# An antibody interface along the strands of a Runella DUF2642 protein

A methionine stood out on the target's surface, set between an arginine and a histidine and approached by both antibody chains. The target was a DUF2642 domain-containing protein from Runella, possibly a single domain of it, and the binder was an antibody Fv.

Target sequence: MGKRLIRVFQAQLSARTSELLNREINVVLKSDQTFFGRCLKIENQLLFLEDQRMHLHTLAFTQIDTVVYDQSATF

Starting Fv: VH: QVQLQQSGPRLVRPSQTLSLTCAISGDSVSNTERAWNWIRQSPSRGLEWLGYTLYRSKWYNDYAVSVKSRITVNPDTSRNQFTLQLNSVTPEDTALYYCARKSYGSDSEYWGQGTLVTVSS VL: QSALTQPASVSGSPGQSITISCTGTSSDIGRYDAVSWYQQHPDKAPKVLLYYIDLRASGVSSRFSGSKSGNTASLTISGLQAEDQADYHCSSESDDDFKVFGGGTKLTVL

The two are predicted to dock like this:
């Protein structure tokens, strides 16, 4: 079964928050720095991501270039 | 249902190594969605996180700065358990020691029953 | 000494609301949003009430709520009940450690 990668660009984030919550996502910042983890909370244009070492990252929408996730990995 | 069963000595002399074991049933120590923690509690310092071990393609450890030079947390996949070793103990290490499972990306925490360890001559 | 400062005790009457504070620094609560609250009854292990400031753990009553402003996190318990009498602990990520705790607060329900 092939992967289905979905991209959510910065301008789309506010309209597409519900699909990101509780999902493992990749967040690419405008600086090219990347984060991978589970999105547990989105509030006040901040995305809260817990990485696999269980550290929380708080990422402002304004810093984010793109969010990418694998639609087939939601289970 | 997960259960954490602690074992180990309750009296340790100063300068010796404190060793505690947390046996796991209903889950695996190598479960990629878990972190396996040691926390202690004393009247003078309250709760203190000591360290964890977790498996993500390889084993990772992290330790509290206050004990980093003396602590090791080791998984044992064959016995499905994890251990705490704290070297060179002093009476300040007297505390109630807990093991706990934290789950990745969730609120889920399961704590063992606690083991009171006294460090004295 | 605990990394985070909590009042040693608070009290309230059944049906009232109380708030327990947890004050740190810009190196912990002021920087990190990984803030949790734990309830501990006598002779029992702590139990998670809130995580990530204001998210309630599974099965936790909506009477428990959390907030953070600057270097201070707060736990509010509304509609106090006798079984709320317990010790309450806050925790946060810090620059140095994955988790640091407050000294704990004993809640008495009168």
């Amino acid at each position: 079964m092939g992967k289905r990668l979905i991209r959510v660009f910065q301008a789309q984030l506010s309209a597409r928050t519900s699909e990101l919550l509780n999902r493992e996502i990749n967040v690419v910042l405008k600086s090219d720095q990347t984060f991978f983890g589970r999105c547990l909370k989105i509030e006040n244009q901040l995305l809260f991501l817990e990485d696999q070492r269980m550290h929380l990252h708080t990422l402002a929408f304004t810093q984010i270039d793109t969010v990418v996730y694998d639609q087939s990995a939601t289970f | 249902q997960v259960q954490l069963q602690q074992s180990g000595p309750r009296l340790v002399r100063p300068s010796q190594t404190l060793s505690l074991t947390c046996a796991i049933s209903g889950d695996s120590v190598s479960n990629t969605e878990r972190a396996w923690n040691w926390i202690r509690q004393s009247p003078s310092r309250g709760l203190e996180w000591l360290g964890y071990t977790l498996y993500r393609s390889k084993w990772y450890n992290d330790y509290a700065v206050s004990v980093k030079s003396r602590i090791t947390v080791n998984p044992d996949t064959s016995r499905n358990q994890f251990t705490l070793q704290l070297n060179s103990v002093t009476p300040e290490d007297t505390a109630l020691y807990y093991c706990a499972r934290k789950s990745y990306g969730s609120d889920s925490e399961y704590w063992g029953q606690g083991t009171l360890v006294t460090v004295s001559s | 000494q605990s990394a985070l400062t909590q009042p040693a005790s608070v009290s309230g009457s059944p049906g009232q609301s109380i708030t327990i504070s947890c004050t740190g620094t810009s190196s912990d609560i002021g920087r990190y949003d990984a803030v949790s609250w734990y309830q501990q009854h006598p002779d029992k292990a702590p139990k998670v009430l809130l995580y990530y400031i204001d998210l309630r753990a599974s099965g936790v009553s909506s009477r428990f709520s959390g907030s953070k402003s600057g270097n201070t996190a707060s736990l509010t318990i509304s509609g106090l009940q006798a079984e709320d009498q317990a010790d309450y602990h806050c925790s946060s990520e810090s620059d140095d450690d994955f988790k640091v705790f407050g000294g704990g607060t004993k809640l008495t329900v009168l």

Every structure and outcome here was predicted by a model, and none was tested experimentally. Binder residues carry H: or L: for the heavy or light chain and are numbered sequentially along each chain; target residues have no prefix. Each mutant was built on the baseline, the best design at that point.

## Around Glu50 and Lys41

The first mutant combined H:leucine 54 to glutamine, H:lysine 102 to phenylalanine and L:glutamate 93 to serine, and shifted predicted binding sharply for the worse. In the baseline, H:Lys102 of CDR-H3 formed a salt bridge with Glu50 and lay against Met54, H:Leu54 rested on Arg53, and L:Glu93 hydrogen-bonded to His55. The mutant could not be placed reliably. Phenylalanine cannot form a salt bridge, but no swap could be blamed individually.

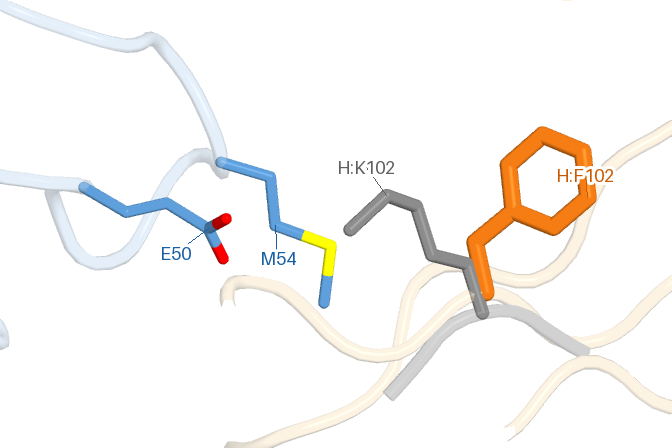
H:lysine 102 to phenylalanine is overlaid on the earlier pose, with the old side chain gray, the new one orange, and target residues Glu50 and Met54 blue. These views use one predicted model apiece and draw its polar contacts as dashes; only those that persist from model to model count as bonds in the text.

Swapped in together, H:tyrosine 60 to glutamate, H:glycine 105 to alanine and L:tyrosine 52 to methionine severely impaired modelled binding. H:Tyr60 had leaned on Arg53, and the H:Gly105 backbone had bonded to Glu50. L:Tyr52 of CDR-L2 had covered Leu40 and Leu56 while hydrogen-bonding to Glu50 and, through its backbone, Lys41. No dependable pose emerged, though losing the L:Tyr52 ring and hydroxyl may have contributed.

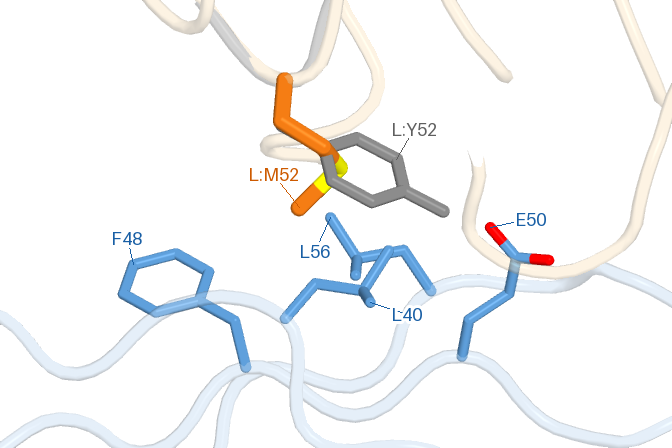
L:tyrosine 52 to methionine is overlaid on the earlier pose beside Leu40, Phe48, Glu50 and Leu56.

The L:aspartate 54 to glutamate form was predicted to grip the target less tightly. This CDR-L2 aspartate had paired with Lys41 while lying near the negative Glu43. The mutant's placement was uncertain, but since charge was conserved, the longer side chain may have fitted less well between those opposite charges.

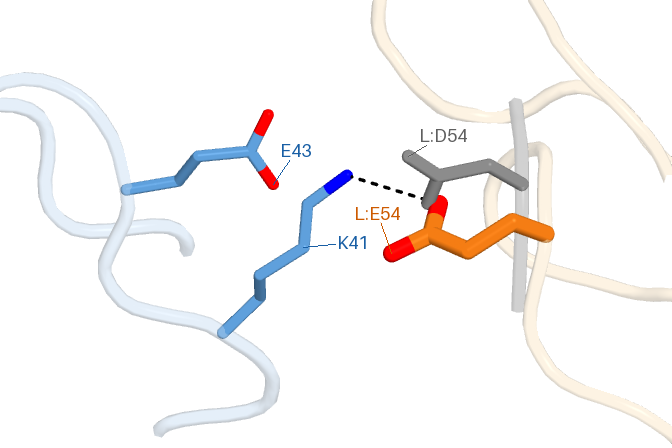
L:aspartate 54 to glutamate is shown with Lys41 and Glu43.

## CDR-H3 at Glu24 and Arg38

The combination of H:glutamate 33 to histidine, H:serine 103 to phenylalanine and H:tyrosine 104 to tryptophan was strongly affinity-reducing in the model. The first two positions had only grazed the target. H:Tyr104, however, had nestled against Glu24, Arg38, Asp51 and Gln52, hydrogen-bonding to Glu24 and the Arg38 backbone. Two enlarged neighbours may have crowded this site, although there was no trustworthy structure to confirm it.

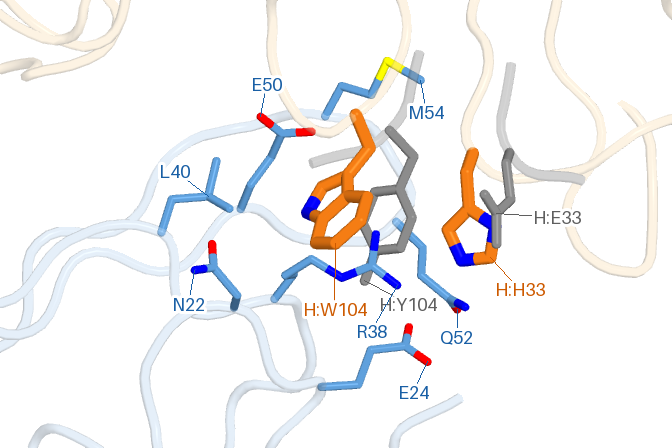
H:tyrosine 104 to tryptophan and H:glutamate 33 to histidine are overlaid on the earlier pose near Glu24, Arg38, Gln52 and Met54.

With H:serine 103 to glycine, H:tyrosine 104 to lysine and L:aspartate 33 to glutamine in place, the Fv was expected to bind far worse. L:Asp33 of CDR-L1 had touched Phe48 and hydrogen-bonded to Thr58. The new contacts could not be established. Possibly a flexible lysine beside a glycine left CDR-H3 too loose to fill the space the ring had occupied.

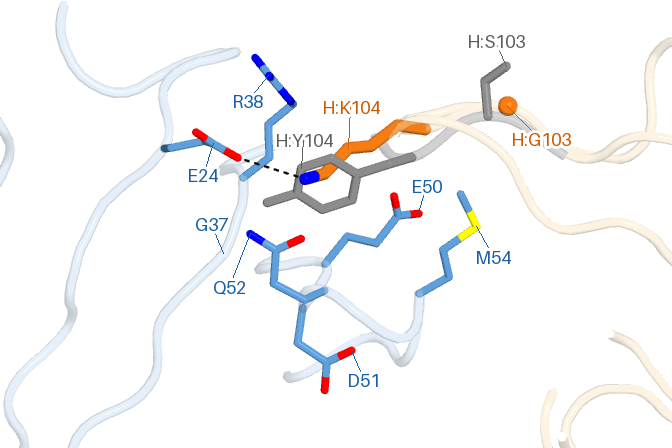
H:tyrosine 104 to lysine and H:serine 103 to glycine appear with Glu24, Arg38, Glu50 and Met54.

Computed affinity after H:glutamate 33 to aspartate, H:lysine 58 to arginine and H:tyrosine 104 to phenylalanine turned out much lower. All three swaps were conservative, yet the complex no longer had a convincing pose. H:Glu33 had been marginal and H:Lys58 had lacked a lasting contact, so the missing tyrosine hydroxyl, which had bonded to Glu24, was the likeliest cause, though it was not tested alone.

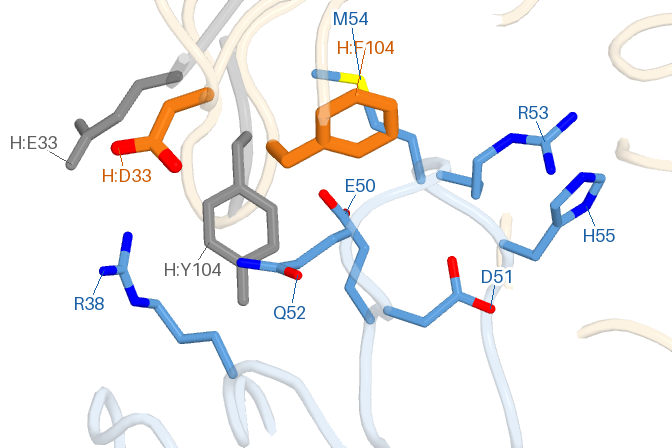
H:tyrosine 104 to phenylalanine and H:glutamate 33 to aspartate are overlaid on the earlier pose near Arg38, Asp51, Gln52 and Met54.

Placed in the baseline, H:tyrosine 60 to aspartate, H:tyrosine 104 to arginine and L:aspartate 33 to proline shifted predicted binding unfavorably. New salt bridges joined H:Asp60 to Arg53, H:Arg104 to Glu24 and Glu50, and H:Glu33 to Arg38. But H:Arg104 also sat near the positive Arg38, L:Pro33 touched Phe48 and Leu56 without bonding to Thr58, and L:Tyr52 lost its backbone bond to Lys41. The added charge pairs apparently did not repay those costs.

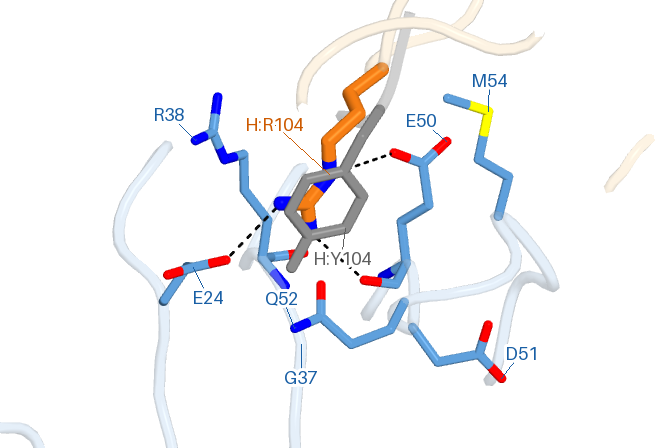
H:tyrosine 104 to arginine is shown among Glu24, Arg38, Glu50 and Met54.

## The loops surrounding Met54 and His55

Swapping L:glutamate 93 to glutamine did not appreciably alter modelled binding. This CDR-L3 residue gave up its hydrogen bond to His55, instead lying against that ring and bonding to the Leu56 backbone, while H:Glu33 paired with Arg38. The trade seemed roughly even, and the starting Fv remained the baseline.

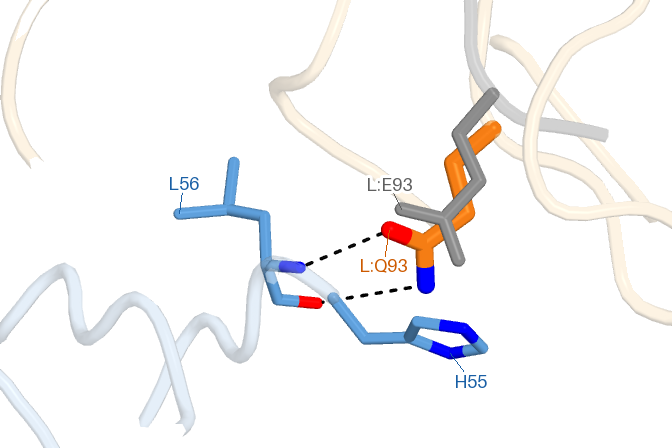
L:glutamate 93 to glutamine appears beside His55 and Leu56.

The L:phenylalanine 98 to leucine form was predicted to grip the target much more tightly. The CDR-L3 phenylalanine had packed against Met54, whereas leucine reached His55 as well. Across the interface, H:Tyr104 gained contact with Gly37 and a bond from its backbone to Arg38. The smaller, branched side chain may have let both chains settle more snugly. H:Glu33 also paired with Arg38, but it had done so in mutants that brought no gain. This mutant became the baseline.

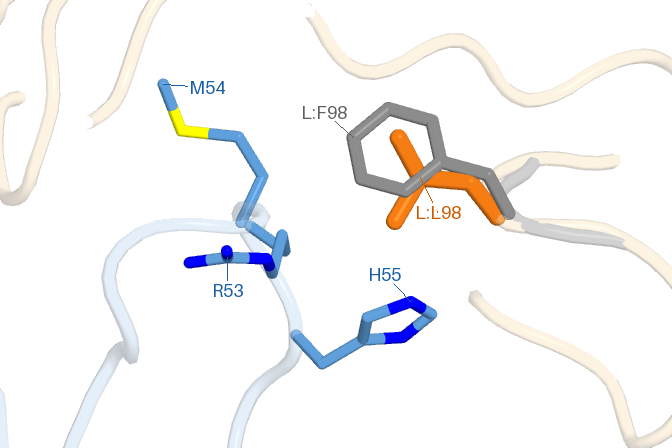
L:phenylalanine 98 to leucine is shown with Arg53, Met54 and His55.

H:tyrosine 104 to histidine was computed to be a strongly affinity-reducing swap. Histidine touched Arg38, Glu50 and Met54, but lost the tyrosine's hydrogen bonds and its packing against Glu24, Gly37, Asp51 and Gln52. H:Arg56 also released the Gln52 backbone. This single swap isolated the position and suggested that a small polar ring could not replace tyrosine's reach and hydroxyl.

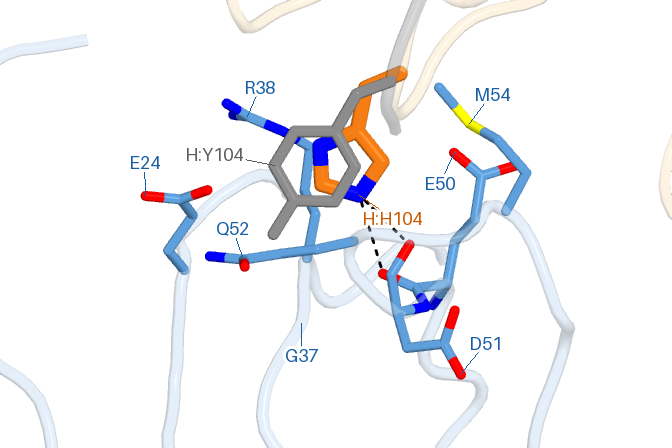
H:tyrosine 104 to histidine appears among Glu24, Gly37, Arg38, Glu50, Gln52 and Met54.

With H:alanine 35 to tyrosine in place, the Fv was expected to bind far worse. The methyl group of this CDR-H1 alanine had sat directly against Met54, and the mutant yielded no reliable arrangement. A large ring probably took up room that the methionine needed.

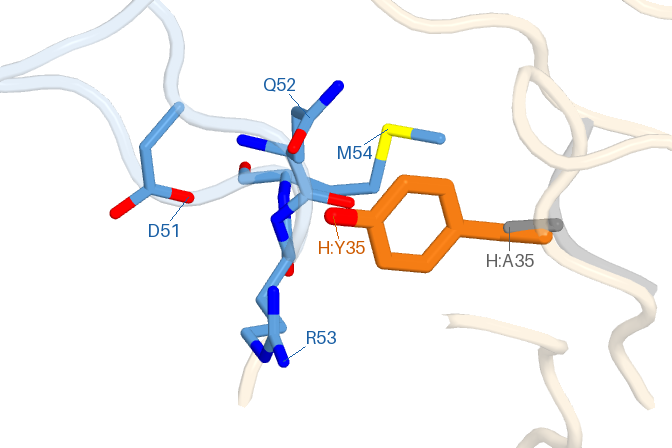
H:alanine 35 to tyrosine is overlaid on the earlier pose beside Asp51, Gln52, Arg53 and Met54.

## The rim at Thr58, Phe75 and Lys41

Predicted affinity following H:glutamate 33 to lysine, L:aspartate 33 to asparagine and L:lysine 99 to tyrosine turned out higher. H:Lys33 exchanged the Arg38 salt bridge for packing against the terminal Phe75 and a bond to its backbone. L:Asn33 preserved the Phe48 and Thr58 contacts, and L:Tyr99 merely brushed Met54. H:Tyr104 now reached Phe75, and H:Gly105 took over its backbone bond to Arg38. Recruiting Phe75 may have helped offset the loss of the H:Lys102 bridge to Glu50 and of L:Tyr52 packing against Lys41. The three swaps shared the credit and entered the baseline together.

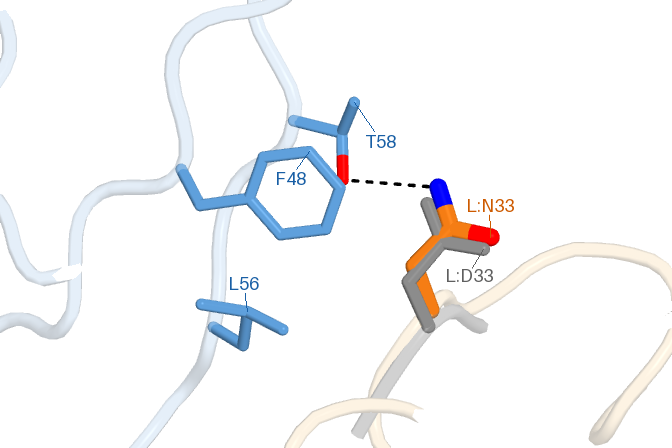
L:aspartate 33 to asparagine is shown with Phe48, Leu56 and Thr58.

H:serine 106 to threonine, placed in this baseline, left modelled binding about where it was. The CDR-H3 serine had skimmed Glu50, and threonine came lightly against Arg38 and Phe75 too. Its extra methyl apparently buried too little to matter, and the baseline stayed unchanged.

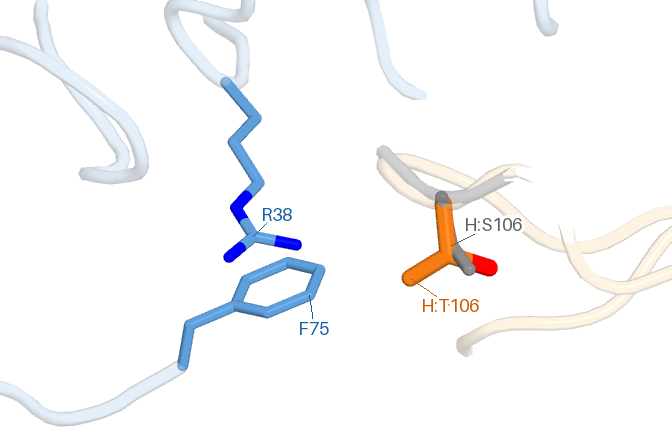
H:serine 106 to threonine appears beside Arg38 and Phe75.

Swapped in together, H:leucine 54 to valine, L:leucine 55 to glutamate and L:glutamate 93 to tyrosine impaired predicted binding. H:Val54 lost an already faint contact, and L:Glu55 failed to engage Lys41, where leucine had packed, despite its complementary charge. L:Tyr93 lay against His55 and Leu56 and kept the Leu56 backbone bond, but not the bond to His55. Elsewhere, H:Asp62 gained Arg53 and His55, and L:Arg31 replaced L:Asn33 in bonding to Thr58, while H:Ala35 left Met54 and H:Gly105 released Arg38. The losses seemed to outweigh the gains.

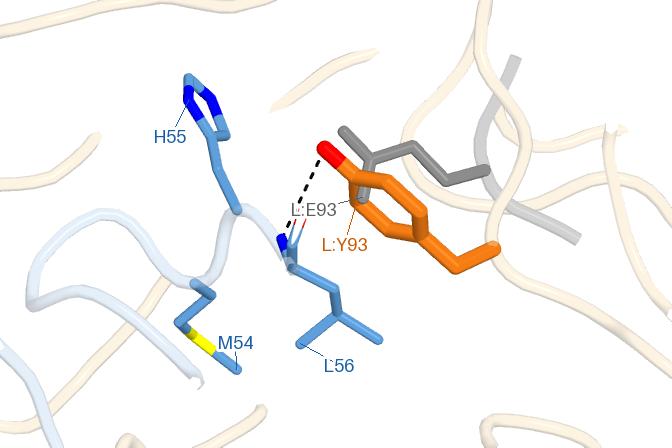
L:glutamate 93 to tyrosine is shown with Met54, His55 and Leu56.

The L:leucine 55 to tyrosine form gripped the target less tightly in the model. Tyrosine retained this CDR-L2 position's packing against Lys41 and added a hydrogen bond to the Leu40 backbone, so the contacts did not explain the decline.

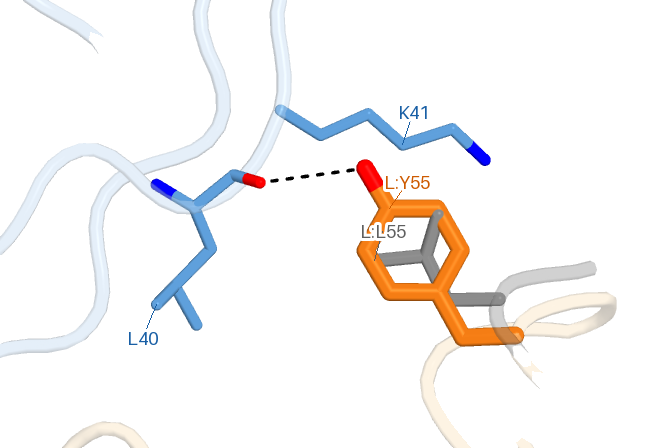
L:leucine 55 to tyrosine appears beside Leu40 and Lys41.

The set of H:lysine 33 to isoleucine, H:tyrosine 52 to tryptophan and H:glycine 105 to tryptophan was predicted to be strongly affinity-reducing. The Fv adopted a different pose. H:Ile33 lost Phe75, and H:Trp52 rested on Met54 instead of bonding to the Arg53 backbone. H:Trp105 lay against Leu40, Lys41 and Phe48, without glycine's backbone bonds to Arg38 and Glu50. Bulk where the loop had approached so closely may have forced the move.

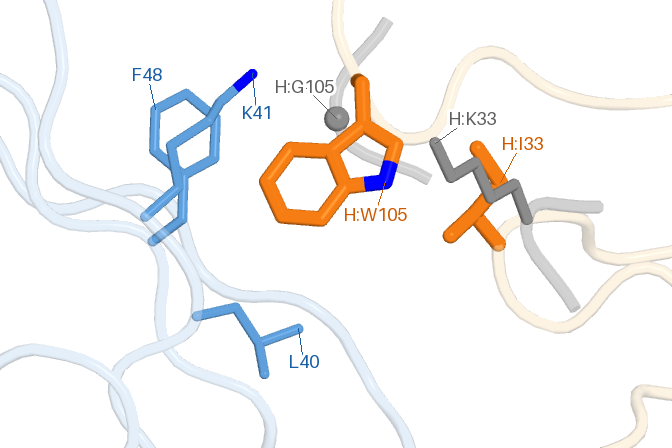
H:glycine 105 to tryptophan and H:lysine 33 to isoleucine are shown with Leu40, Lys41 and Phe48, the old binder overlaid on the new pose.

With H:lysine 33 to isoleucine, L:isoleucine 53 to glutamine and L:leucine 55 to tryptophan in place, the Fv was expected to bind much worse. Neither H:Ile33 nor L:Gln53 held a persistent contact, where their predecessors had engaged Phe75 and brushed Lys41, respectively. L:Trp55 met Leu40 instead of Lys41. H:Tyr104 also lost its packing against Glu24 and H:Gly105 its bond to Arg38, suggesting that changes at the rim had disturbed the centre.

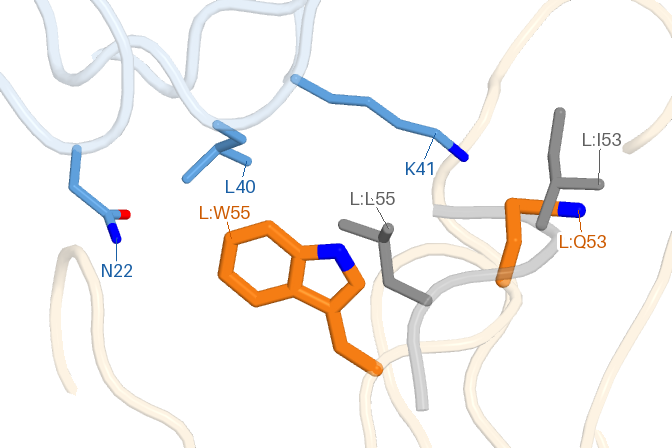
L:leucine 55 to tryptophan and L:isoleucine 53 to glutamine appear with Asn22, Leu40 and Lys41.

Computed affinity following H:lysine 58 to arginine, H:serine 106 to threonine and L:tyrosine 32 to lysine turned out higher. H:Arg58, like the lysine before it, made no lasting contact, L:Lys32 gave up a glancing touch on Leu56, and H:Thr106 only skimmed Arg38, Glu50 and Phe75. L:Tyr52 gained packing against Phe48, but the contacts otherwise explained little. The threonine swap had been neutral alone, so the gain presumably involved its companions. All three were kept.

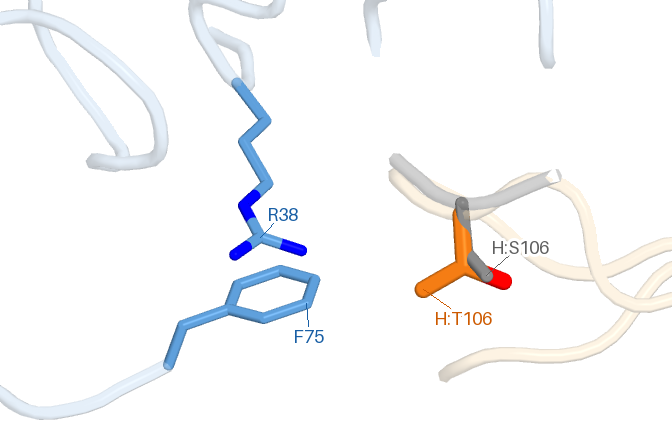
H:serine 106 to threonine is shown with Arg38 and Phe75.

## The whole interface

That mutant was the best design overall, with predicted binding far better than the starting Fv's. Its new residues were H:Lys33, H:Arg58, H:Thr106, L:Lys32, L:Asn33, L:Leu98 and L:Tyr99.

Final Fv: VH: QVQLQQSGPRLVRPSQTLSLTCAISGDSVSNTKRAWNWIRQSPSRGLEWLGYTLYRSRWYNDYAVSVKSRITVNPDTSRNQFTLQLNSVTPEDTALYYCARKSYGTDSEYWGQGTLVTVSS VL: QSALTQPASVSGSPGQSITISCTGTSSDIGRKNAVSWYQQHPDKAPKVLLYYIDLRASGVSSRFSGSKSGNTASLTISGLQAEDQADYHCSSESDDDLYVFGGGTKLTVL

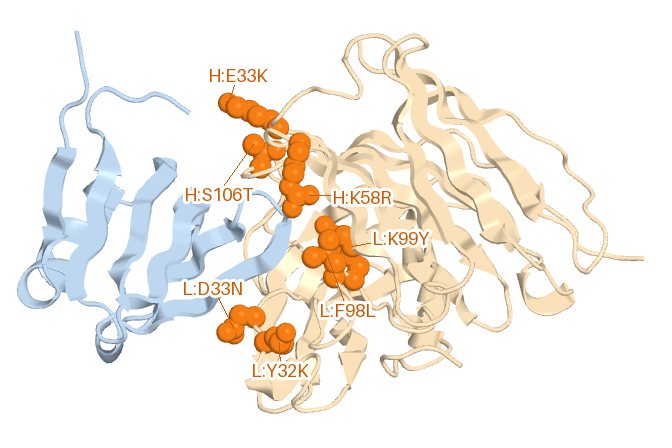
The final complex is shown with the target pale blue, the binder pale orange, and side chains that differ from the start as orange spheres.

The predictions favored a CDR-H3 with H:Tyr104 lying along Arg38 and bonding to Glu24, followed by H:Gly105 offering its backbone to Arg38 and Glu50. Around Met54 they favored modest aliphatic side chains: a small H:Ala35 and L:Leu98, the clearest single improvement. In CDR-H2, H:Tyr52, H:Arg56 and H:Tyr60 held the Gln52 and Arg53 loop through packing and hydrogen bonds.

On the light chain, the favored design used L:Tyr52 to cover Leu40, Phe48 and Leu56 while bonding to Glu50, and met Lys41 with the short acid L:Asp54 and the aliphatic L:Leu55. Hydrogen bonding appeared to matter more than charge at L:33 and L:93, where an amide of matching length was tolerated.

The predictions argued against replacing H:Tyr104, lengthening L:Asp54, or putting large rings at H:35 and L:55. Bulk at H:105 also looked risky, though it was only tried alongside other swaps. Extra salt bridges or hydrogen bonds did not ensure better predicted binding, and the favored designs preserved the close fit around Met54 and Arg38.